Nanobody variants against a DsbD N-terminal domain protein

The target is a thiol:disulfide interchange protein DsbD N-terminal domain-containing protein from Acidobacteriota.

Target sequence: MCWRAGVRVSSFARHWLAALACGAGLLAQTAGVVTVAPPPKLTARRGAEAEAKVRVQLRDGYHVNSNTPSEDYLIPLRLTWSGGPLEVAGIVYPKPVLEKYSFSPQPISVFTGDFDIVTRFRTPANAPGGPAILAGKLRYQACNHNSCLPPKTVEFRLSVSVQ

Starting nanobody, numbered sequentially along the chain: EVQLVESGGGVVQPGGSLRLSCAASGFSLSGNALYWYRQAAGIERELIARIAIKGRITYVDSVKGRFTISRDNSENTMYLQMNSLRAEDTGLYYCAAVEKNLITGNGKLYWGQGTLVTVSS

Modelled complex:
Amino acid sequence: MCWRAGVRVSSFARHWLAALACGAGLLAQTAGVVTVAPPPKLTARRGAEAEAKVRVQLRDGYHVNSNTPSEDYLIPLRLTWSGGPLEVAGIVYPKPVLEKYSFSPQPISVFTGDFDIVTRFRTPANAPGGPAILAGKLRYQACNHNSCLPPKTVEFRLSVSVQ
Amino acid sequence: EVQLVESGGGVVQPGGSLRLSCAASGFSLSGNALYWYRQAAGIERELIARIAIKGRITYVDSVKGRFTISRDNSENTMYLQMNSLRAEDTGLYYCAAVEKNLITGNGKLYWGQGTLVTVSS
Repeated sequence: MCWRAGVRVSSFARHWLAALACGAGLLAQTAGVVTVAPPPKLTARRGAEAEAKVRVQLRDGYHVNSNTPSEDYLIPLRLTWSGGPLEVAGIVYPKPVLEKYSFSPQPISVFTGDFDIVTRFRTPANAPGGPAILAGKLRYQACNHNSCLPPKTVEFRLSVSVQ
Repeated sequence: EVQLVESGGGVVQPGGSLRLSCAASGFSLSGNALYWYRQAAGIERELIARIAIKGRITYVDSVKGRFTISRDNSENTMYLQMNSLRAEDTGLYYCAAVEKNLITGNGKLYWGQGTLVTVSS
């Protein structure tokens, strides 16, 4: 392999670079457990309500505590918003499931897979028109079958066009 | 090293009483979730009583009014007072604890070895 592929700059460098690329891909896969897909731009009419859907994506083999965990030592999933002229009228989480894991003596309330969190916004009638940005924060605790990771917060932005 | 050691099991007639103890070492029971379970022959271990981290106590319906879970933080010991015992209460009784981590919110689950309660006429 090395003599035939690599001792020349291109051949050896290609194998070394390929190994690095594989290693880099592996490291990237272990870094993020929960991601939030960038939400699409929201058109918000003054004096009306609009919905924004936030897609949460979990790495295989992981779950997050639901927004209503069954044990008070478990950190709940929580979406919060700040900035911009829109007011939060309500946040709807998906229906959780009860699952049994080795780190808990009882089934716990969780979300698995990919799911949506829906926010209902109200735009005040006196809101300034034009572009705005809302800051979203998703606090979560992800666990596998054996243990939980420390809680983390994903920060993301929602672009809004107030009309 | 964390250990939970149950004691106080034994043989008792129907209608009798027993008090089980669960002595903890290697961590403080204060501020942790605490549990009593029982296991009858041929069935899965079932929760019977719980003290949540914030102190709320819950019981399964089959033991409500007969059993009382409590904690003595100065002795680092949890108790199960069992009154009006029935044959159906026969089984191996386990204490369990979840030691919380303030940073992660995760807990490590510990079990005792169990103490046998036999209710026989």

All structures and binding outcomes here are computed predictions, not laboratory measurements.

1. What does I103Y, in the binder's CDR3, do to the starting design? Prediction: Computed binding is essentially unchanged. Isoleucine has no steady contact with the target, and tyrosine only grazes target P150, so the ring seems to find little to hold. The starting design remains the current lead.

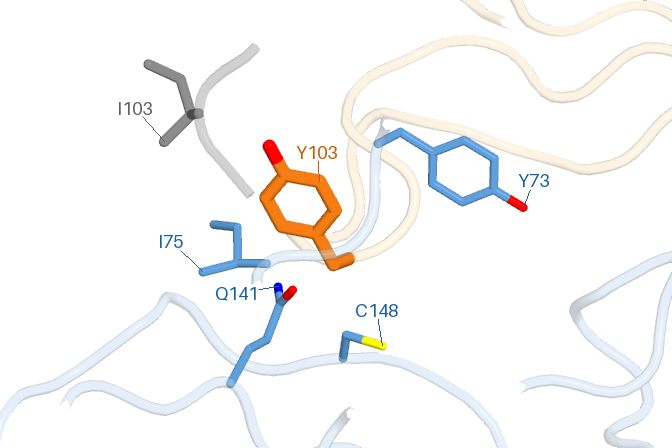
I103Y with target Y73, I75, Q141 and C148 in blue, the old side chain in gray and the new in orange, with the old binder laid onto the new pose. The close-ups each come from a single predicted structure, whose polar contacts are dashed; the text counts only contacts that most of the models share.

2. How does A52L in CDR2 fare? Prediction: The edit is predicted to be tolerated, without gain, and is not kept. Alanine just brushes target D72, and leucine brushes both E71 and D72. These acidic residues probably offer little to a larger hydrophobic group.

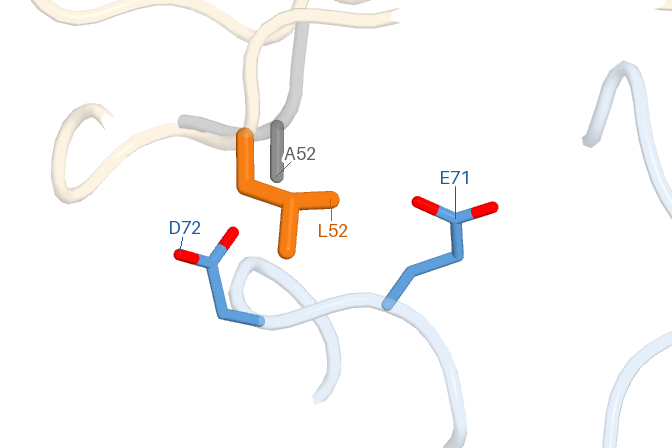
A52L beside target E71 and D72.

3. What follows from A33I in CDR1? Prediction: The edit is computed to be unfavorable. Alanine rests against target Y73, whereas the isoleucine variant cannot be placed reliably on the target. A branched side chain may crowd the ring, and the binder keeps A33.

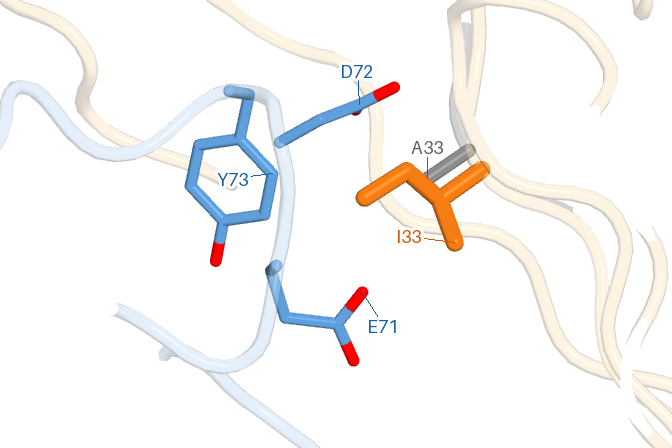
A33I with target E71, D72 and Y73.

4. Does K54Y in CDR2 alter binding? Prediction: Predicted binding is reduced, so lysine stays. Binder K54 lies against target D72 and hydrogen-bonds to it through its own backbone. The tyrosine variant yields no dependable model of the complex, so contacts cannot explain the loss.

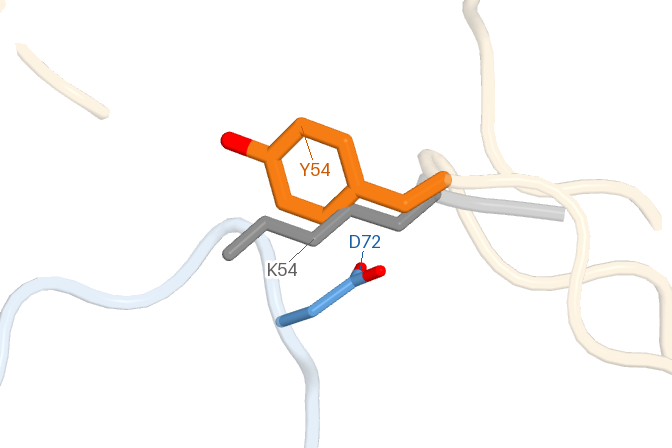
K54Y next to target D72.

5. How does A33L in CDR1 compare with the current lead? Prediction: It is predicted to be damaging and is dropped. Alanine's contact with target Y73 again gives way to an uncertain binding arrangement. Together with step 3, this suggests that there is room here only for a small side chain.

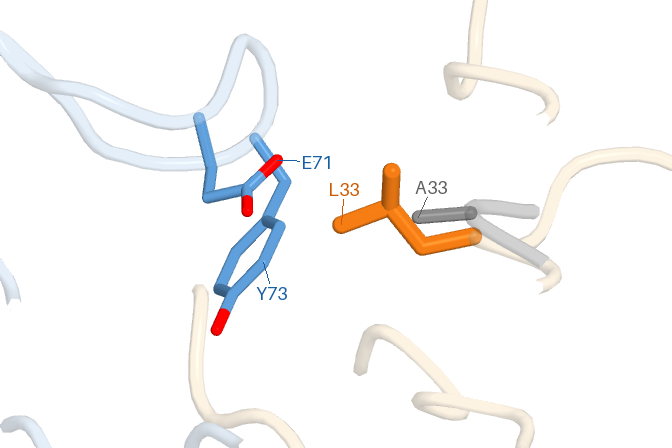
A33L with target E71 and Y73.

6. What is the effect of I53L in CDR2? Prediction: Predicted binding is improved. Leucine preserves isoleucine's backbone hydrogen bond to target D72 and its contact with Y73, and now also leans on D72. Binder R50 gains a hydrogen bond to the backbone of target S70. Moving the side-chain branch outward may let CDR2 settle more closely. This variant becomes the current lead.

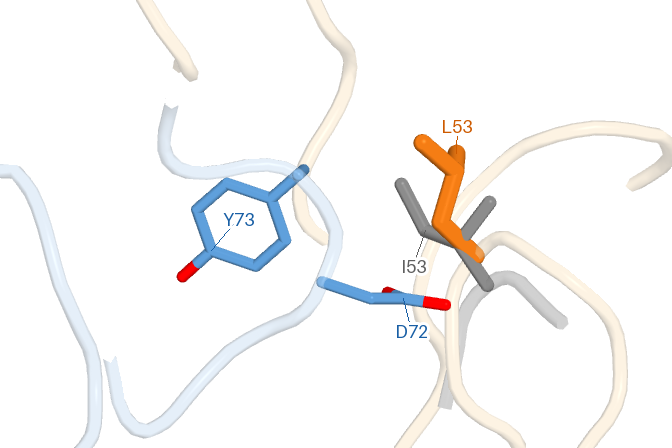
I53L beside target D72 and Y73.

7. With L53 in the binder, what does K54Y do? Prediction: This time it is predicted to be tolerated, with no advantage, and is not carried forward. Tyrosine, like lysine, touches target D72 and makes the backbone hydrogen bond, while binder W111 picks up contact with target P105. The contrast with step 4 suggests that an edit's effect can depend on its neighbor.

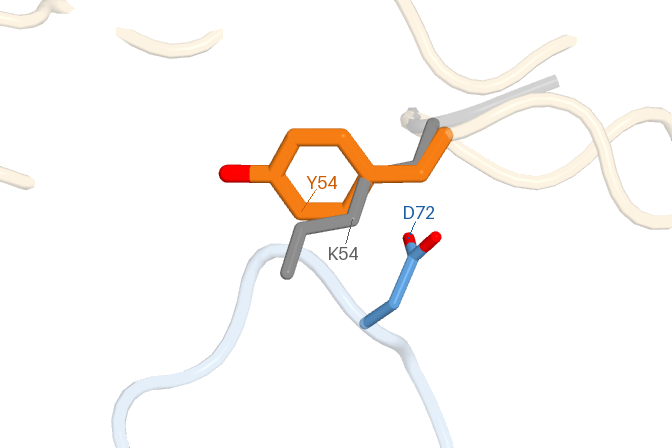
K54Y with target D72.

8. How does the binder respond to K100V in CDR3? Prediction: The edit is computed to be favorable. Lysine's hydrogen bond to the backbone of target Y73 gives way to valine packing against that residue, and binder W111 gains contact with target P105. A compact nonpolar group plausibly suits the aromatic surface better than a flexible, charged one. V100 joins L53 in the current lead.

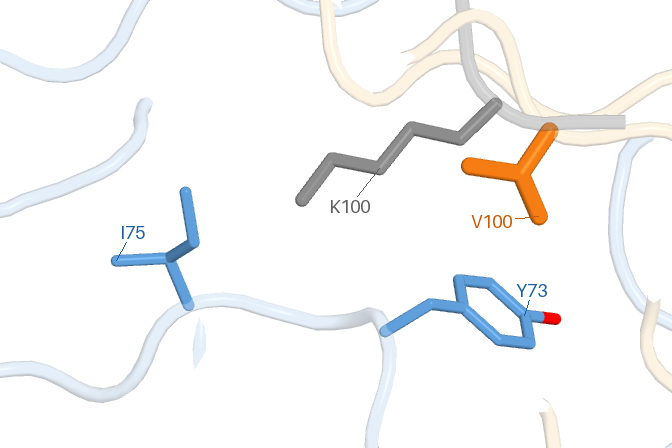
K100V with target Y73 and I75.

9. What comes of K54R in CDR2? Prediction: Modelled binding stays about level, and lysine is retained. Arginine keeps the positive charge, the contact with target D72 and the backbone hydrogen bond, and adds a bond to the backbone of D72. That extra bond may do little more than replace one with water.

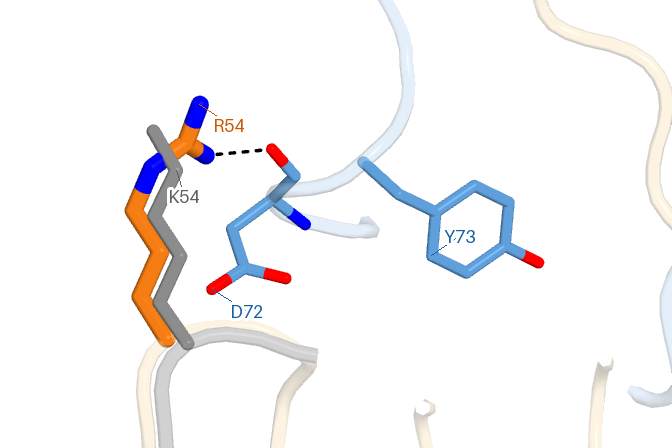
K54R near target D72 and Y73.

10. Does N106L in CDR3 make a difference? Prediction: The edit is computed to be neutral and is not adopted. Asparagine and leucine both sit against target C148, so polarity seems to matter little here. An added contact between binder L109 and target F103 brings no evident benefit.

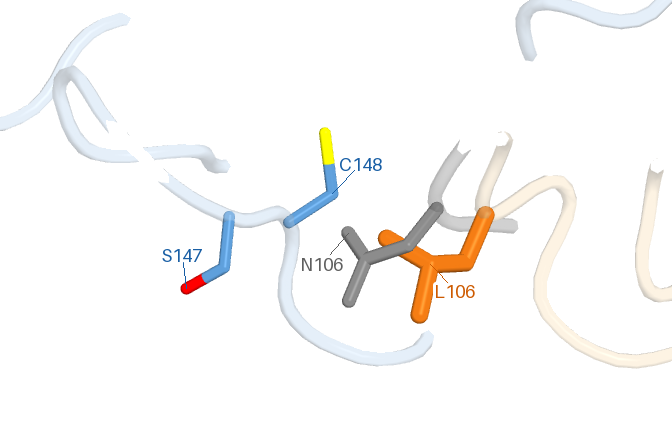
N106L beside target S147 and C148.

11. What happens with G107L in CDR3? Prediction: The edit is predicted to be strongly advantageous. Glycine scarcely reaches target F103, but leucine nestles against Y73, F103 and C148, probably filling a vacant hydrophobic space. Binder Y35 gains a hydrogen bond to target Y73, and binder L109 gains contact with target F103. The backbone hydrogen bond to target Q141 passes from binder T104 to G105, and binder N106 leaves target C148. L107 enters the current lead.

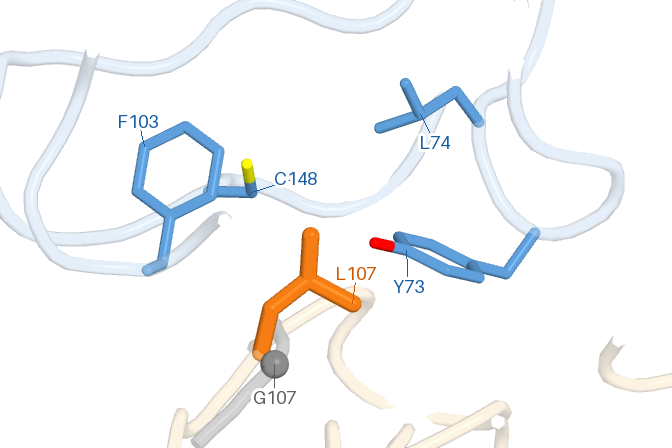
G107L among target Y73, L74, F103 and C148.

12. How does L109P in CDR3 turn out? Prediction: Predicted binding is sharply reduced. Leucine spans target F103, S104 and P105, while proline reaches only F103. The lost coverage is a likely cause, and proline may also constrain the binder's loop. Leucine stays.

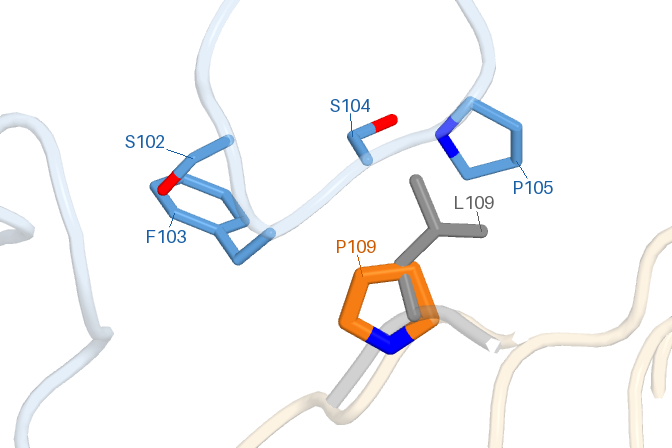
L109P with target S102, F103, S104 and P105.

13. Where does L107Y in CDR3 leave the design? Prediction: Predicted binding is about unchanged, so L107 remains. Tyrosine keeps leucine's contacts with target Y73, F103 and C148, extends to L74 and Q141, and hydrogen-bonds to Q141 and the Y73 backbone. Binder G105 loses its backbone bond to target Q141, which may offset these additions. Either large side chain appears to fill the space.

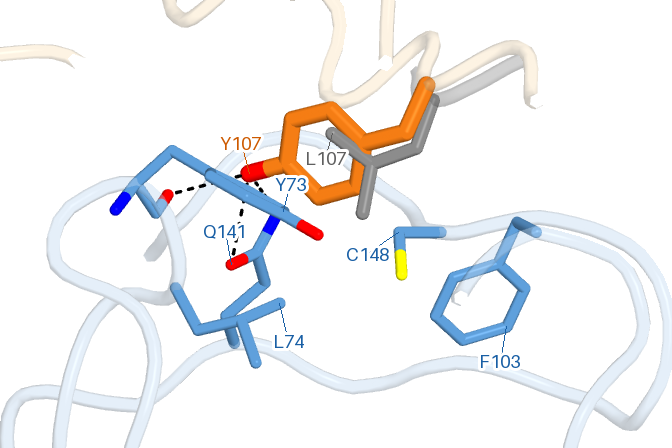
L107Y among target Y73, L74, F103, Q141 and C148.

14. What is the result of L109Y in CDR3? Prediction: It is computed to be highly unfavorable and is set aside. Tyrosine covers target F103, S104 and P105, as leucine does. However, binder L107 loses contact with target F103, and binder Y37 no longer packs against target Q106. The ring may shift the wider interface, at a cost that a new salt bridge between binder E44 and target K100 does not repay.

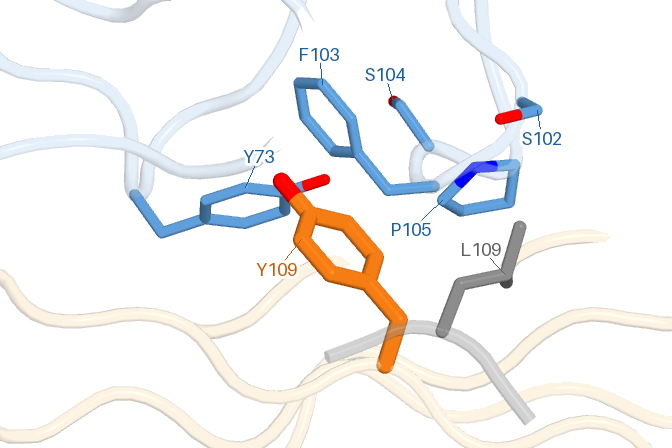
L109Y with target Y73, S102, F103, S104 and P105.

15. What does A52K in CDR2 bring? Prediction: The edit is predicted to be tolerated but no better, and alanine stays. Lysine turns alanine's glancing touch on target D72 into fuller contact, though without a salt bridge. Binder R50 loses its hydrogen bond to the backbone of target S70, so the changes may cancel.

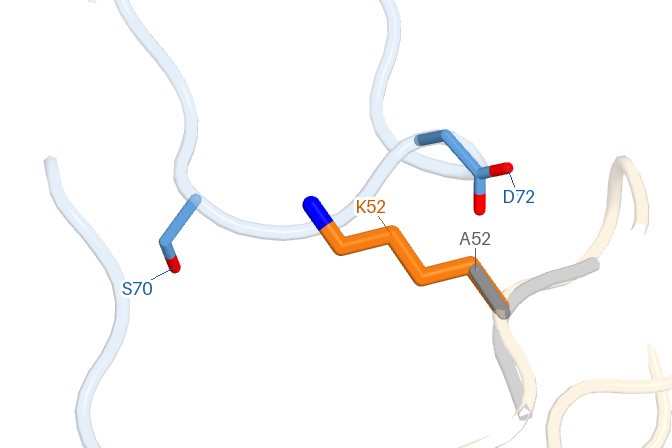
A52K near target S70 and D72.

16. How does R50Y in CDR2 affect binding? Prediction: The edit is predicted to be damaging, and arginine is kept. Arginine lies along target E71, forms a salt bridge with it and hydrogen-bonds to the S70 backbone, whereas tyrosine only skims both residues. Binder Y35 and Y37 also lose their packing against target E71 and Q106, respectively. Removing the charge pair probably explains much of the decline.

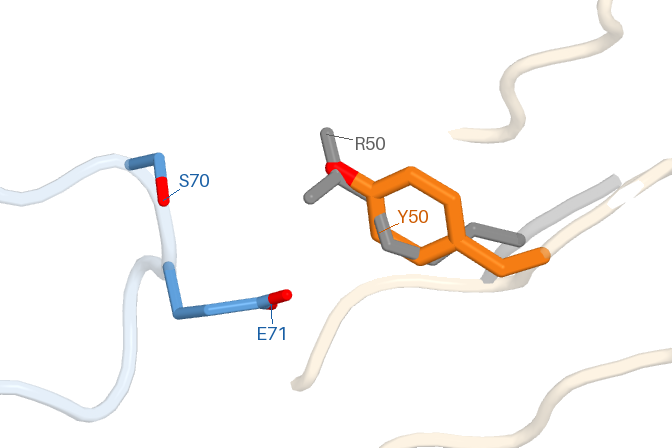
R50Y beside target S70 and E71.

The best design overall carries I53L, K100V and G107L. Its predicted binding is greatly improved over the start, and its interface is modelled with moderate confidence.

Final sequence: EVQLVESGGGVVQPGGSLRLSCAASGFSLSGNALYWYRQAAGIERELIARIALKGRITYVDSVKGRFTISRDNSENTMYLQMNSLRAEDTGLYYCAAVEVNLITGNLKLYWGQGTLVTVSS

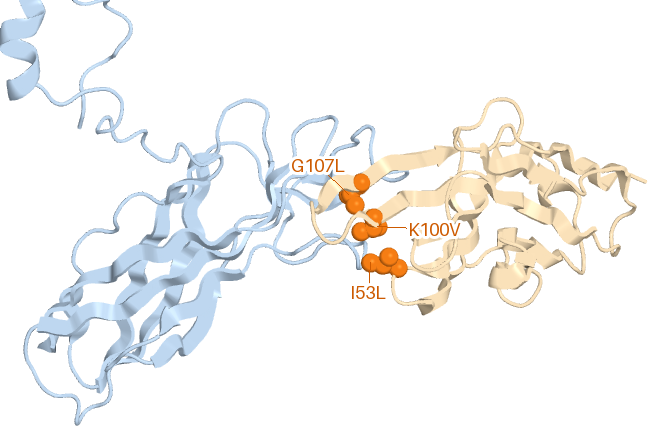
The whole final complex, with the target in pale blue, the binder in pale orange and side chains that differ from the start as orange spheres.

The predictions favor a binder that covers target Y73, F103 and P105 with well-fitting nonpolar side chains. Binder position 107 does best with a large residue, leucine or tyrosine, reaching target Y73, F103 and C148. Leucine at binder 53 and valine at 100 are favored against target Y73, as is a small alanine at binder 33. Leucine is preferred at binder 109, along target F103 to P105.

On the polar side, the predictions favor arginine at binder 50, paired with target E71, while the backbones of binder 53 and 54 bond to target D72. Binder Y35, Y37, L47, V98, G105 and W111 also contact the target in the model, though no edit tests them.

The edits to avoid, as computed, are isoleucine or leucine at binder 33, tyrosine at 50 and especially proline or tyrosine at 109. Tyrosine at 54 is unfavorable beside I53 but tolerated beside L53, and the edits tried at 52, 103 and 106 make little predicted difference.